Replacements in a minibinder against a bacterial DUF7793 domain-containing protein

The target was a bacterial DUF7793 domain-containing protein.

Target sequence: MPDGSIGGVHMDNATQVYFDEATGIVFNTGRAASTVEDARATLRRAGELMEGKPRRLLLVDLREAPLSLSSDVRETLMEESRNLALERQAFVVSNPVTRMLAKAIARVTGVAAAAAFFSSTEEAVKWLQEK

Starting binder: SGERLALALNLVAFLMQEGNLDTLENAEKAVNKYFAENVAGDEEKQKIKKLILKEFKKQYKPLDAERAKAAQ

Backbone model:
């Protein structure tokens, strides 16, 4: 989705938010949102896709999405993510040091049951589907 | 409730955009930068920072020798 927008907000890249019927997971892929407006629209669309689904599961694939996020965009993403009432969210991250830091952060903050970090989509999907 | 999740995810997102985390020193600098810029003066969060760095150092040491060899 080049030059695509999410929720009527214009983005310059192929950010995609979709429900994957095979896995029962909402996927958020492509370029990360760069404005507060885009961030809000992206996560609200994810919430819409989760309506009526048995589990509120999110996979965020960050392998192809360099991040350039101001603090207000990051805060908006976190606020809107909280509003989603996610059962679990998984992040796919290519850098192994980043994953190691993220795991340490999740352990210290006590959120590892709700958020986890993986090197592949396959690992992330497997974890999200566990009950 | 969600405040700790928000902190964790905000910090991870920040670290991803800092880029150069290839050594323990650079990773520590990035974490310290986040807390200085975003949570200065918050004693509880400064304790969380110290615990994160302690936990990371435990895990990072097995990789440090391997990364040093790869840099040759």
């Amino acid at each position: 989705m080049p030059d695509g927008s999410i929720g009527g907000v214009h983005m310059d890249n192929a950010t995609q938010v979709y429900f994957d019927e095979a896995t029962g997971i909402v996927f958020n892929t492509g370029r990360a949102a760069s404005t507060v407006e885009d961030a809000r629209a992206t996560l609200r669309r994810a919430g819409e896709l989760m309506e009526g689904k048995p589990r509120r599961l999110l996979l965020v694939d960050l392998r192809e999405a360099p991040l350039s996020l101001s603090s207000d965009v990051r805060e908006t993403l976190m606020e809107e993510s909280r509003n989603l009432a996610l059962e679990r969210q998984a992040f796919v991250v290519s850098n192994p040091v980043t994953r190691m830091l993220a795991k340490a952060i999740a352990r210290v903050t006590g959120v590892a049951a709700a958020a986890a970090f993986f090197s592949s989509t396959e690992e992330a999907v497997k974890w999200l589907q566990e009950k | 409730s969600g405040e700790r999740l928000a902190l964790a995810l905000n910090l991870v997102a920040f670290l991803m955009q800092e880029g150069n985390l290839d050594t323990l020193e650079n990773a520590e600098k990035a974490v310290n930068k986040y807390f200085a810029e975003n949570v200065a003066g918050d004693e509880e969060k400064q304790k969380i920072k110290k615990l994160i760095l302690k936990e990371f150092k435990k895990q990072y040491k097995p990789l440090d020798a391997e990364r040093a060899k790869a840099a040759q």

Nothing was tested at the bench, so all structures and effects on binding are a model's predictions.

The first mutant carried A13→E and Q17→I in the binder's first helix, and it came out far behind the starting design in the prediction. A13 had rested against target R74, whereas the glutamate lay against target M78 and hydrogen bonded to S81. Q17 had touched target L67 and L69 and hydrogen bonded to the L69 backbone. Isoleucine reached L69 and R74, but its side chain cannot form that bond. Binder N10 also lost its hydrogen bond to R74. The lost bonds and the new charge beside nonpolar surface may all have contributed.

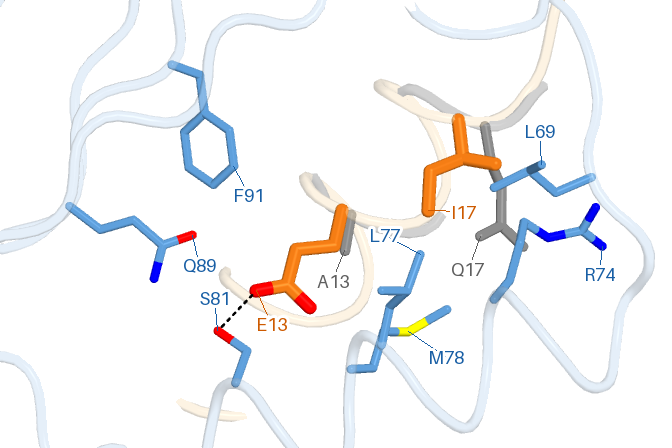
A13→E and Q17→I near target L69, R74, M78 and S81, with the old binder laid onto the new pose, old side chains gray, new ones orange and target residues blue. In every panel, a dashed line is a polar contact in that particular model; the discussion ignores those that don't recur across predictions.

F14→L, also in the first helix, was predicted to bind more weakly than the parent, the best design so far. Both side chains lay against target R74, but nearby binder residues loosened, with L9 leaving target M78 and M16 leaving target L67. A flat aromatic ring may support the arginine, and so the seating of the helix, better than a branched leucine.

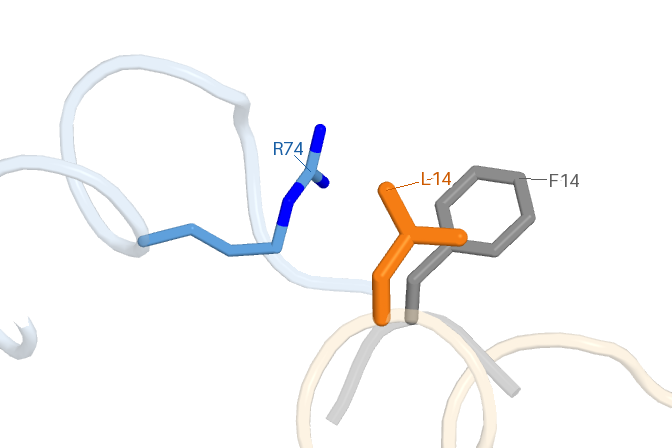
F14→L beside target R74.

Combining Y34→R in the second helix with I52→V and E55→N in the third put the binder far behind in the prediction. Y34 had only grazed target R74, and the arginine made no lasting contact. Valine kept the contacts of I52 with target I105 and V108. Asparagine stayed against target A104 but, lacking a charge, gave up the salt bridge from E55 to target R107. That loss was a plausible cause, though this mutant did not isolate it.

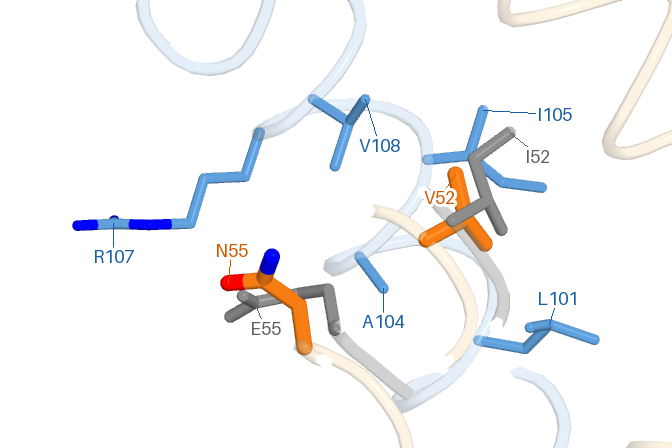
I52→V and E55→N beside target A104, I105, R107 and V108.

With A6→L and Q17→K in the first helix and L63→Q in the third, predicted binding was weaker. Leucine at 6 met target M78, as alanine had. Lysine lost the hydrogen bond to the target's L69 backbone and only brushed L67, while glutamine at 63 gave up the nonpolar contact with target M100. Either loss could have mattered.

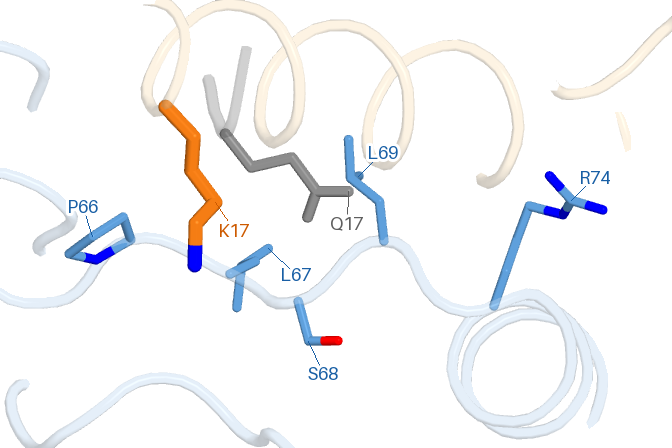
Q17→K near target L67, S68, L69 and R74.

The single replacement N10→Y came out behind the parent in the prediction. In the middle of the first helix, N10 had touched target R74 and M78 and hydrogen bonded to R74. Tyrosine lay against M78 and F91 instead, both of which binder L9 had been touching, and L9 lost M78. The ring probably gave up a useful polar contact only to crowd its neighbor.

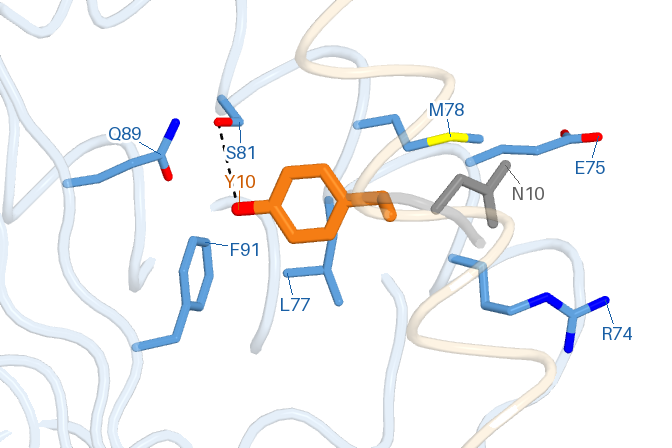
N10→Y among target R74, M78 and F91.

L15→N in the first helix, together with Y34→I in the second, was predicted to bind far more weakly. L15 had rested on target L101, while asparagine merely skimmed T98. Isoleucine lost the tyrosine's faint contact with target R74, and binder A8, L9 and Q17 each shed a contact. A polar amide is a poor partner for leucine, but the two replacements may also have disturbed how the binder's own helices fit together.

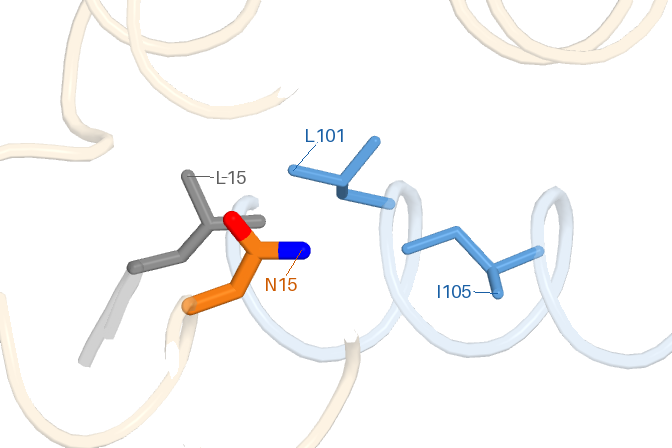
L15→N near target L101 and I105.

Q17→S, made alone, came out ahead in the prediction and became the parent. Serine kept the hydrogen bond to the backbone of target L69 while giving up the glutamine's side-chain contacts with L67 and L69. A short side chain may make that bond with less crowding and less loss of flexibility. The isoleucine and lysine tried here had both lacked the bond.

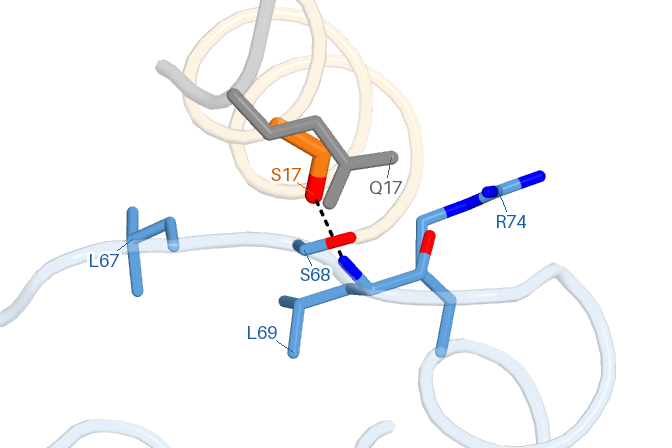
Q17→S beside target L67, S68, L69 and R74.

Pairing V31→W in the second helix with L51→E in the third left the mutant far behind in the prediction. Tryptophan kept the valine's contact with target L101 and added I105, and glutamate still lay against target V108, as leucine had. The contacts alone did not explain the result. The large ring may have fitted badly between the helices, or the charge may have been unwelcome beside valine.

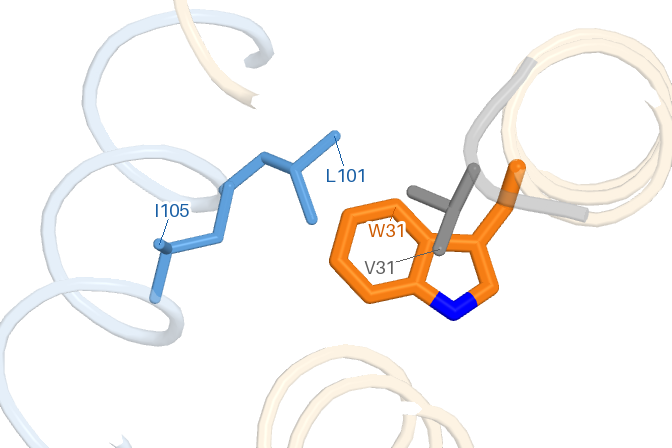
V31→W beside target L101 and I105.

A mutant with A6→F and L11→Y, both in the first helix, was predicted to bind much more weakly. Phenylalanine made a fuller contact with target M78 than alanine had, and tyrosine took over the leucine's contact with target I105. Farther along, binder S17 lost its hydrogen bond to the L69 backbone. The added bulk may have shifted the helix enough to break it.

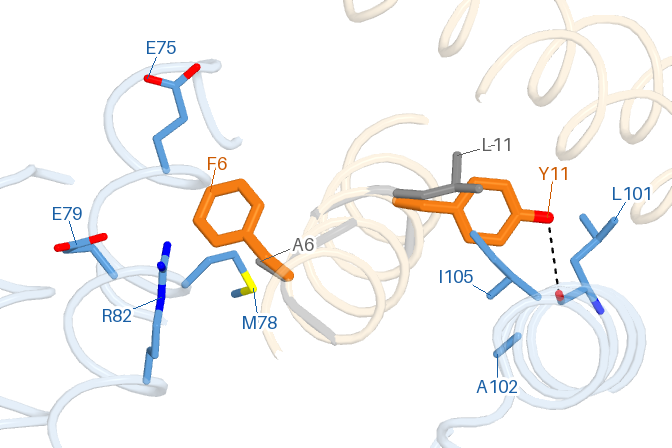
A6→F and L11→Y near target M78, R82 and I105.

A8→L with F14→N, again in the first helix, fell behind in the prediction. A8 had touched only target T109, whereas leucine reached a largely nonpolar patch formed by target A102, I105, A106, V111 and F117. Asparagine at 14 kept just a trace of the contact with target R74. Since F14→L had also been unfavorable, losing the ring may have outweighed any benefit at 8, but A8→L was never tried alone.

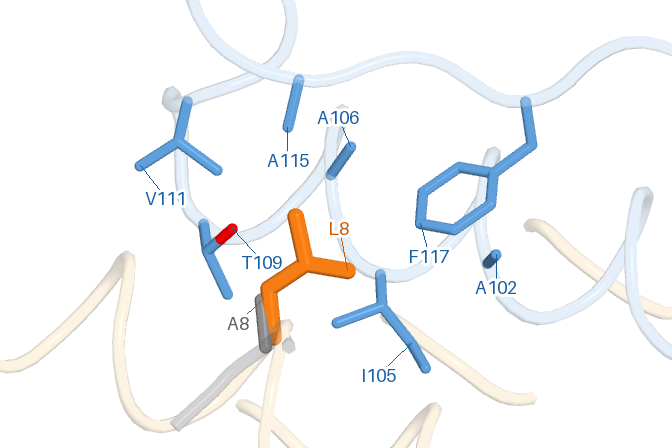
A8→L among target A102, I105, A106, T109, V111 and F117.

The mutant combining N10→S and A13→F in the first helix with A27→W in the second was predicted to bind more tightly, and all three replacements were carried forward. Serine retained the hydrogen bond to target R74 and the contact with M78. Where A13 had met only R74, phenylalanine nestled among target L69, R74, L77, M78 and F91. Tryptophan covered target V97, M100 and L101, although binder V31 and F56 lost contacts there. Filling the greasy hollow at 13 was an appealing explanation, but the gain belonged to the set.

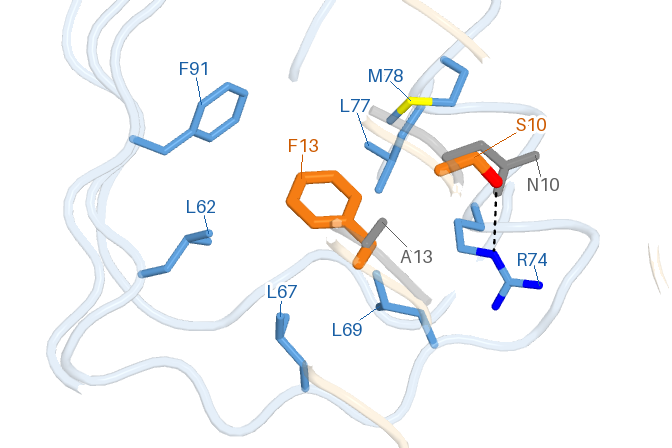
N10→S and A13→F among target L69, R74, L77, M78 and F91.

L51→E on its own was about level with the new parent in the prediction, and was not kept. The leucine's contact with target V108 faded to a light touch with glutamate, apparently at little cost. This pointed to V31→W as the likelier trouble in the earlier pair, although the parent had since changed.

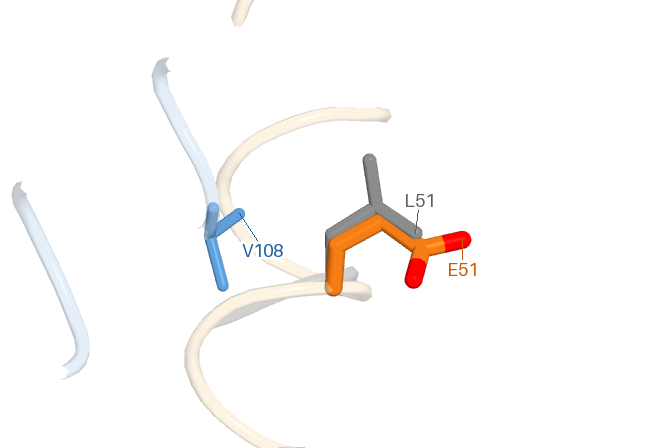
L51→E beside target V108.

Making S10→N along with L21→V in the loop after the first helix and E66→A in the third helix gave weaker predicted binding. Asparagine hydrogen bonded to target E75 as well as R74, valine settled against target L101, and neither residue at 66 engaged the target. Binder W27, however, slipped off target V97 and M100. An extra hydrogen bond did not guarantee an improvement, and the cost could not be assigned to one replacement.

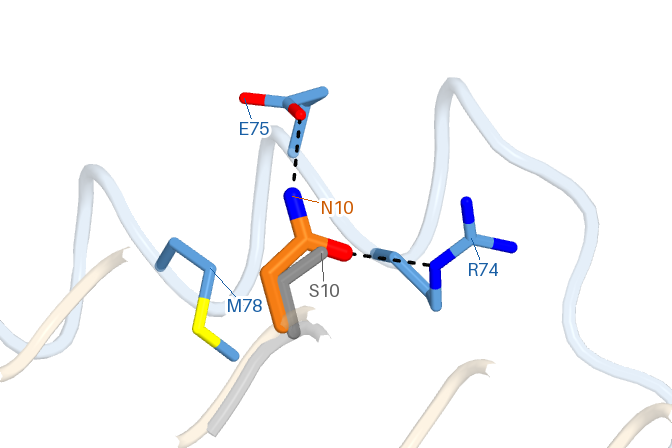
S10→N beside target R74, E75 and M78.

A6→D with W27→S came out ahead in the prediction, and this mutant became the parent. Near the start of the first helix, alanine had scarcely reached target M78, while aspartate formed a salt bridge with target R82. Serine gave up the tryptophan's broad contact and only brushed target L101, but binder L21 moved onto L101 and binder Y60 onto M100 and L101. The charge pair, the repacking or both may have helped. The tryptophan was evidently dispensable in this combination.

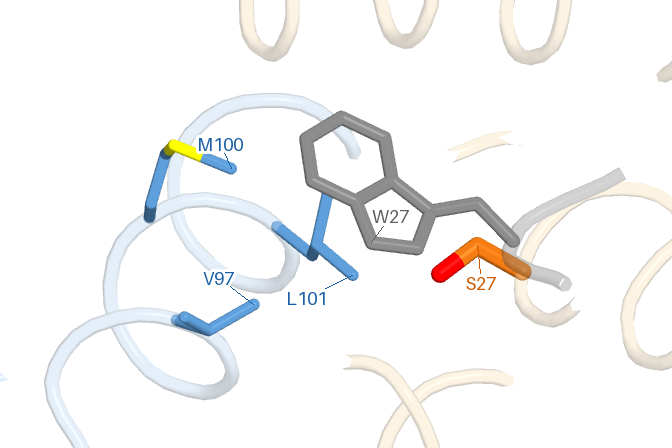
W27→S near target V97, M100 and L101.

Two replacements in the third helix, L51→E and L63→H, were together predicted to weaken binding. Glutamate remained against target V108, but histidine lost the leucine's hold on target M100, and binder F56 came away from target A104 and I105. Because L51→E had been neutral in the previous parent, the more polar residue at 63 was the likelier cause.

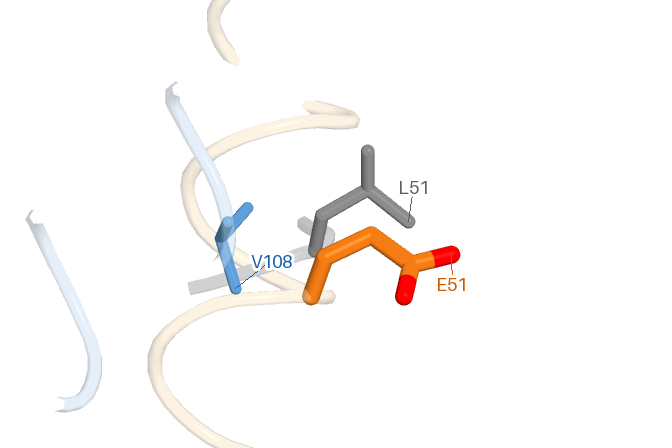
L51→E next to target V108.

L51→N left predicted binding essentially unchanged, and the parent stayed as it was. Asparagine only skimmed target V108, where leucine had made a full contact. With both a charged and a neutral polar residue tolerated, position 51 seemed to contribute little to the interface.

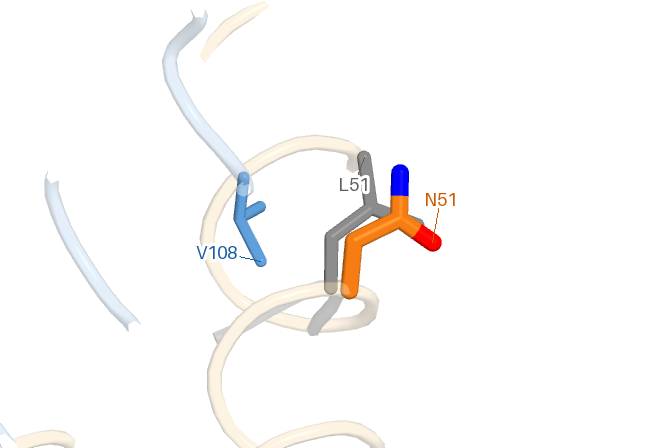
L51→N beside target V108.

Near the start of the first helix, L5→H came out far behind in the prediction. Histidine still touched target V111, as leucine had, but distant contacts rearranged, with binder M16 leaving target T98, L21 leaving L101 and F56 leaving A104. These shifts did not clearly account for so large a drop. A rigid, polar ring was probably a poor substitute for leucine against the valine.

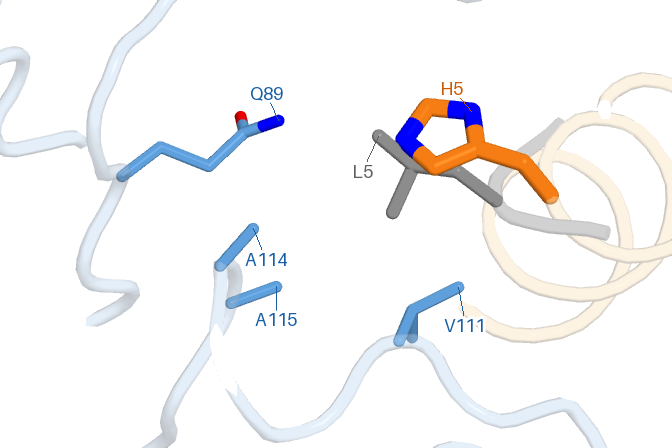
L5→H near target Q89, V111, A114 and A115.

L21→E in the loop and E55→I in the third helix made a mutant predicted to bind far more weakly. Glutamate at 21 abandoned target L101. Isoleucine at 55 kept target A104 but lost V108 and the salt bridge to R107. Both mutants that removed this bridge fared badly, which suggested that it mattered, though each carried other replacements too.

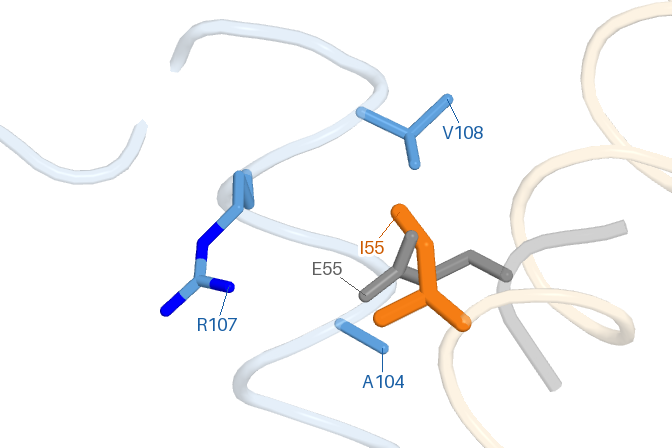
E55→I beside target A104, R107 and V108.

L63→Y, late in the third helix, was behind the parent in the prediction. Tyrosine kept target M100 and extended to P96 and V97. Across the interface, however, binder F13 lost target L69, and binder M16 lost target L67 and T98. The larger ring may have tilted the binder, buying contact at the edge at the expense of the first helix.

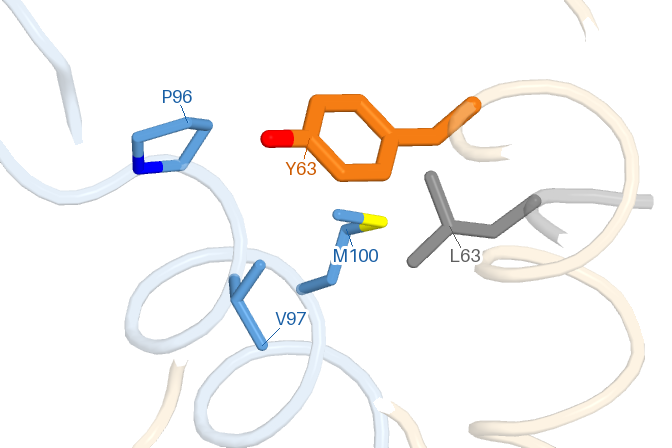
L63→Y beside target P96, V97 and M100.

The best design overall was the one produced by A6→D and W27→S. It differed from the start by A6→D, N10→S, A13→F, Q17→S and A27→S, and it came out far ahead of the start in the prediction, with a confidently modelled interface.

Final binder: SGERLDLALSLVFFLMSEGNLDTLENSEKAVNKYFAENVAGDEEKQKIKKLILKEFKKQYKPLDAERAKAAQ

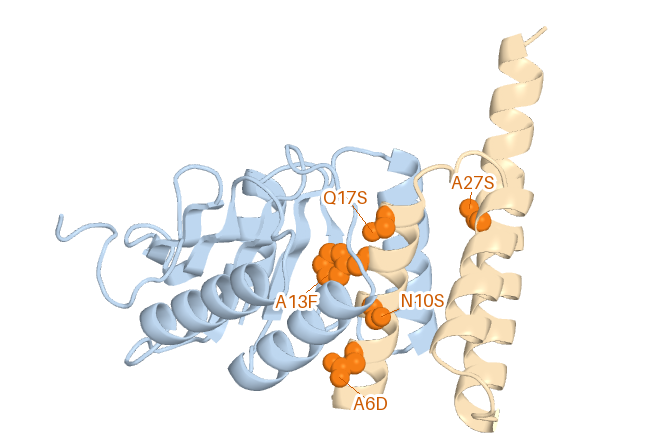
The whole final complex, with the target pale blue, the binder pale orange and side chains that differ from the start as orange spheres.

The predictions favored a largely nonpolar first helix. Binder L5 met target V111, L9 met M78 and F91, L11 and V12 met I105, and M16 met L62, L67 and V93. Aromatic rings suited binder 13, among target L69, M78 and F91, and binder 14, against R74. From the third helix, F56, Y60 and L63 covered the target helix running from V97 to I105, with leucine preferred at 63 over every alternative tried.

Around this core, the predictions favored a serine at binder 17 bonding to the target's L69 backbone, and acids at binder 6 and 55 facing target R82 and R107, although neither acid was tested in isolation. A small polar residue suited 10, even though its hydrogen bond to R74 was absent from the final model, and position 51 tolerated polar residues. They argued against histidine at 5, tyrosine at 10 or 63 and loss of the ring at 14. Less certainly, since these came only in combinations, they disfavored polar residues at 15 and 21 and large rings at 6, 11 and 31.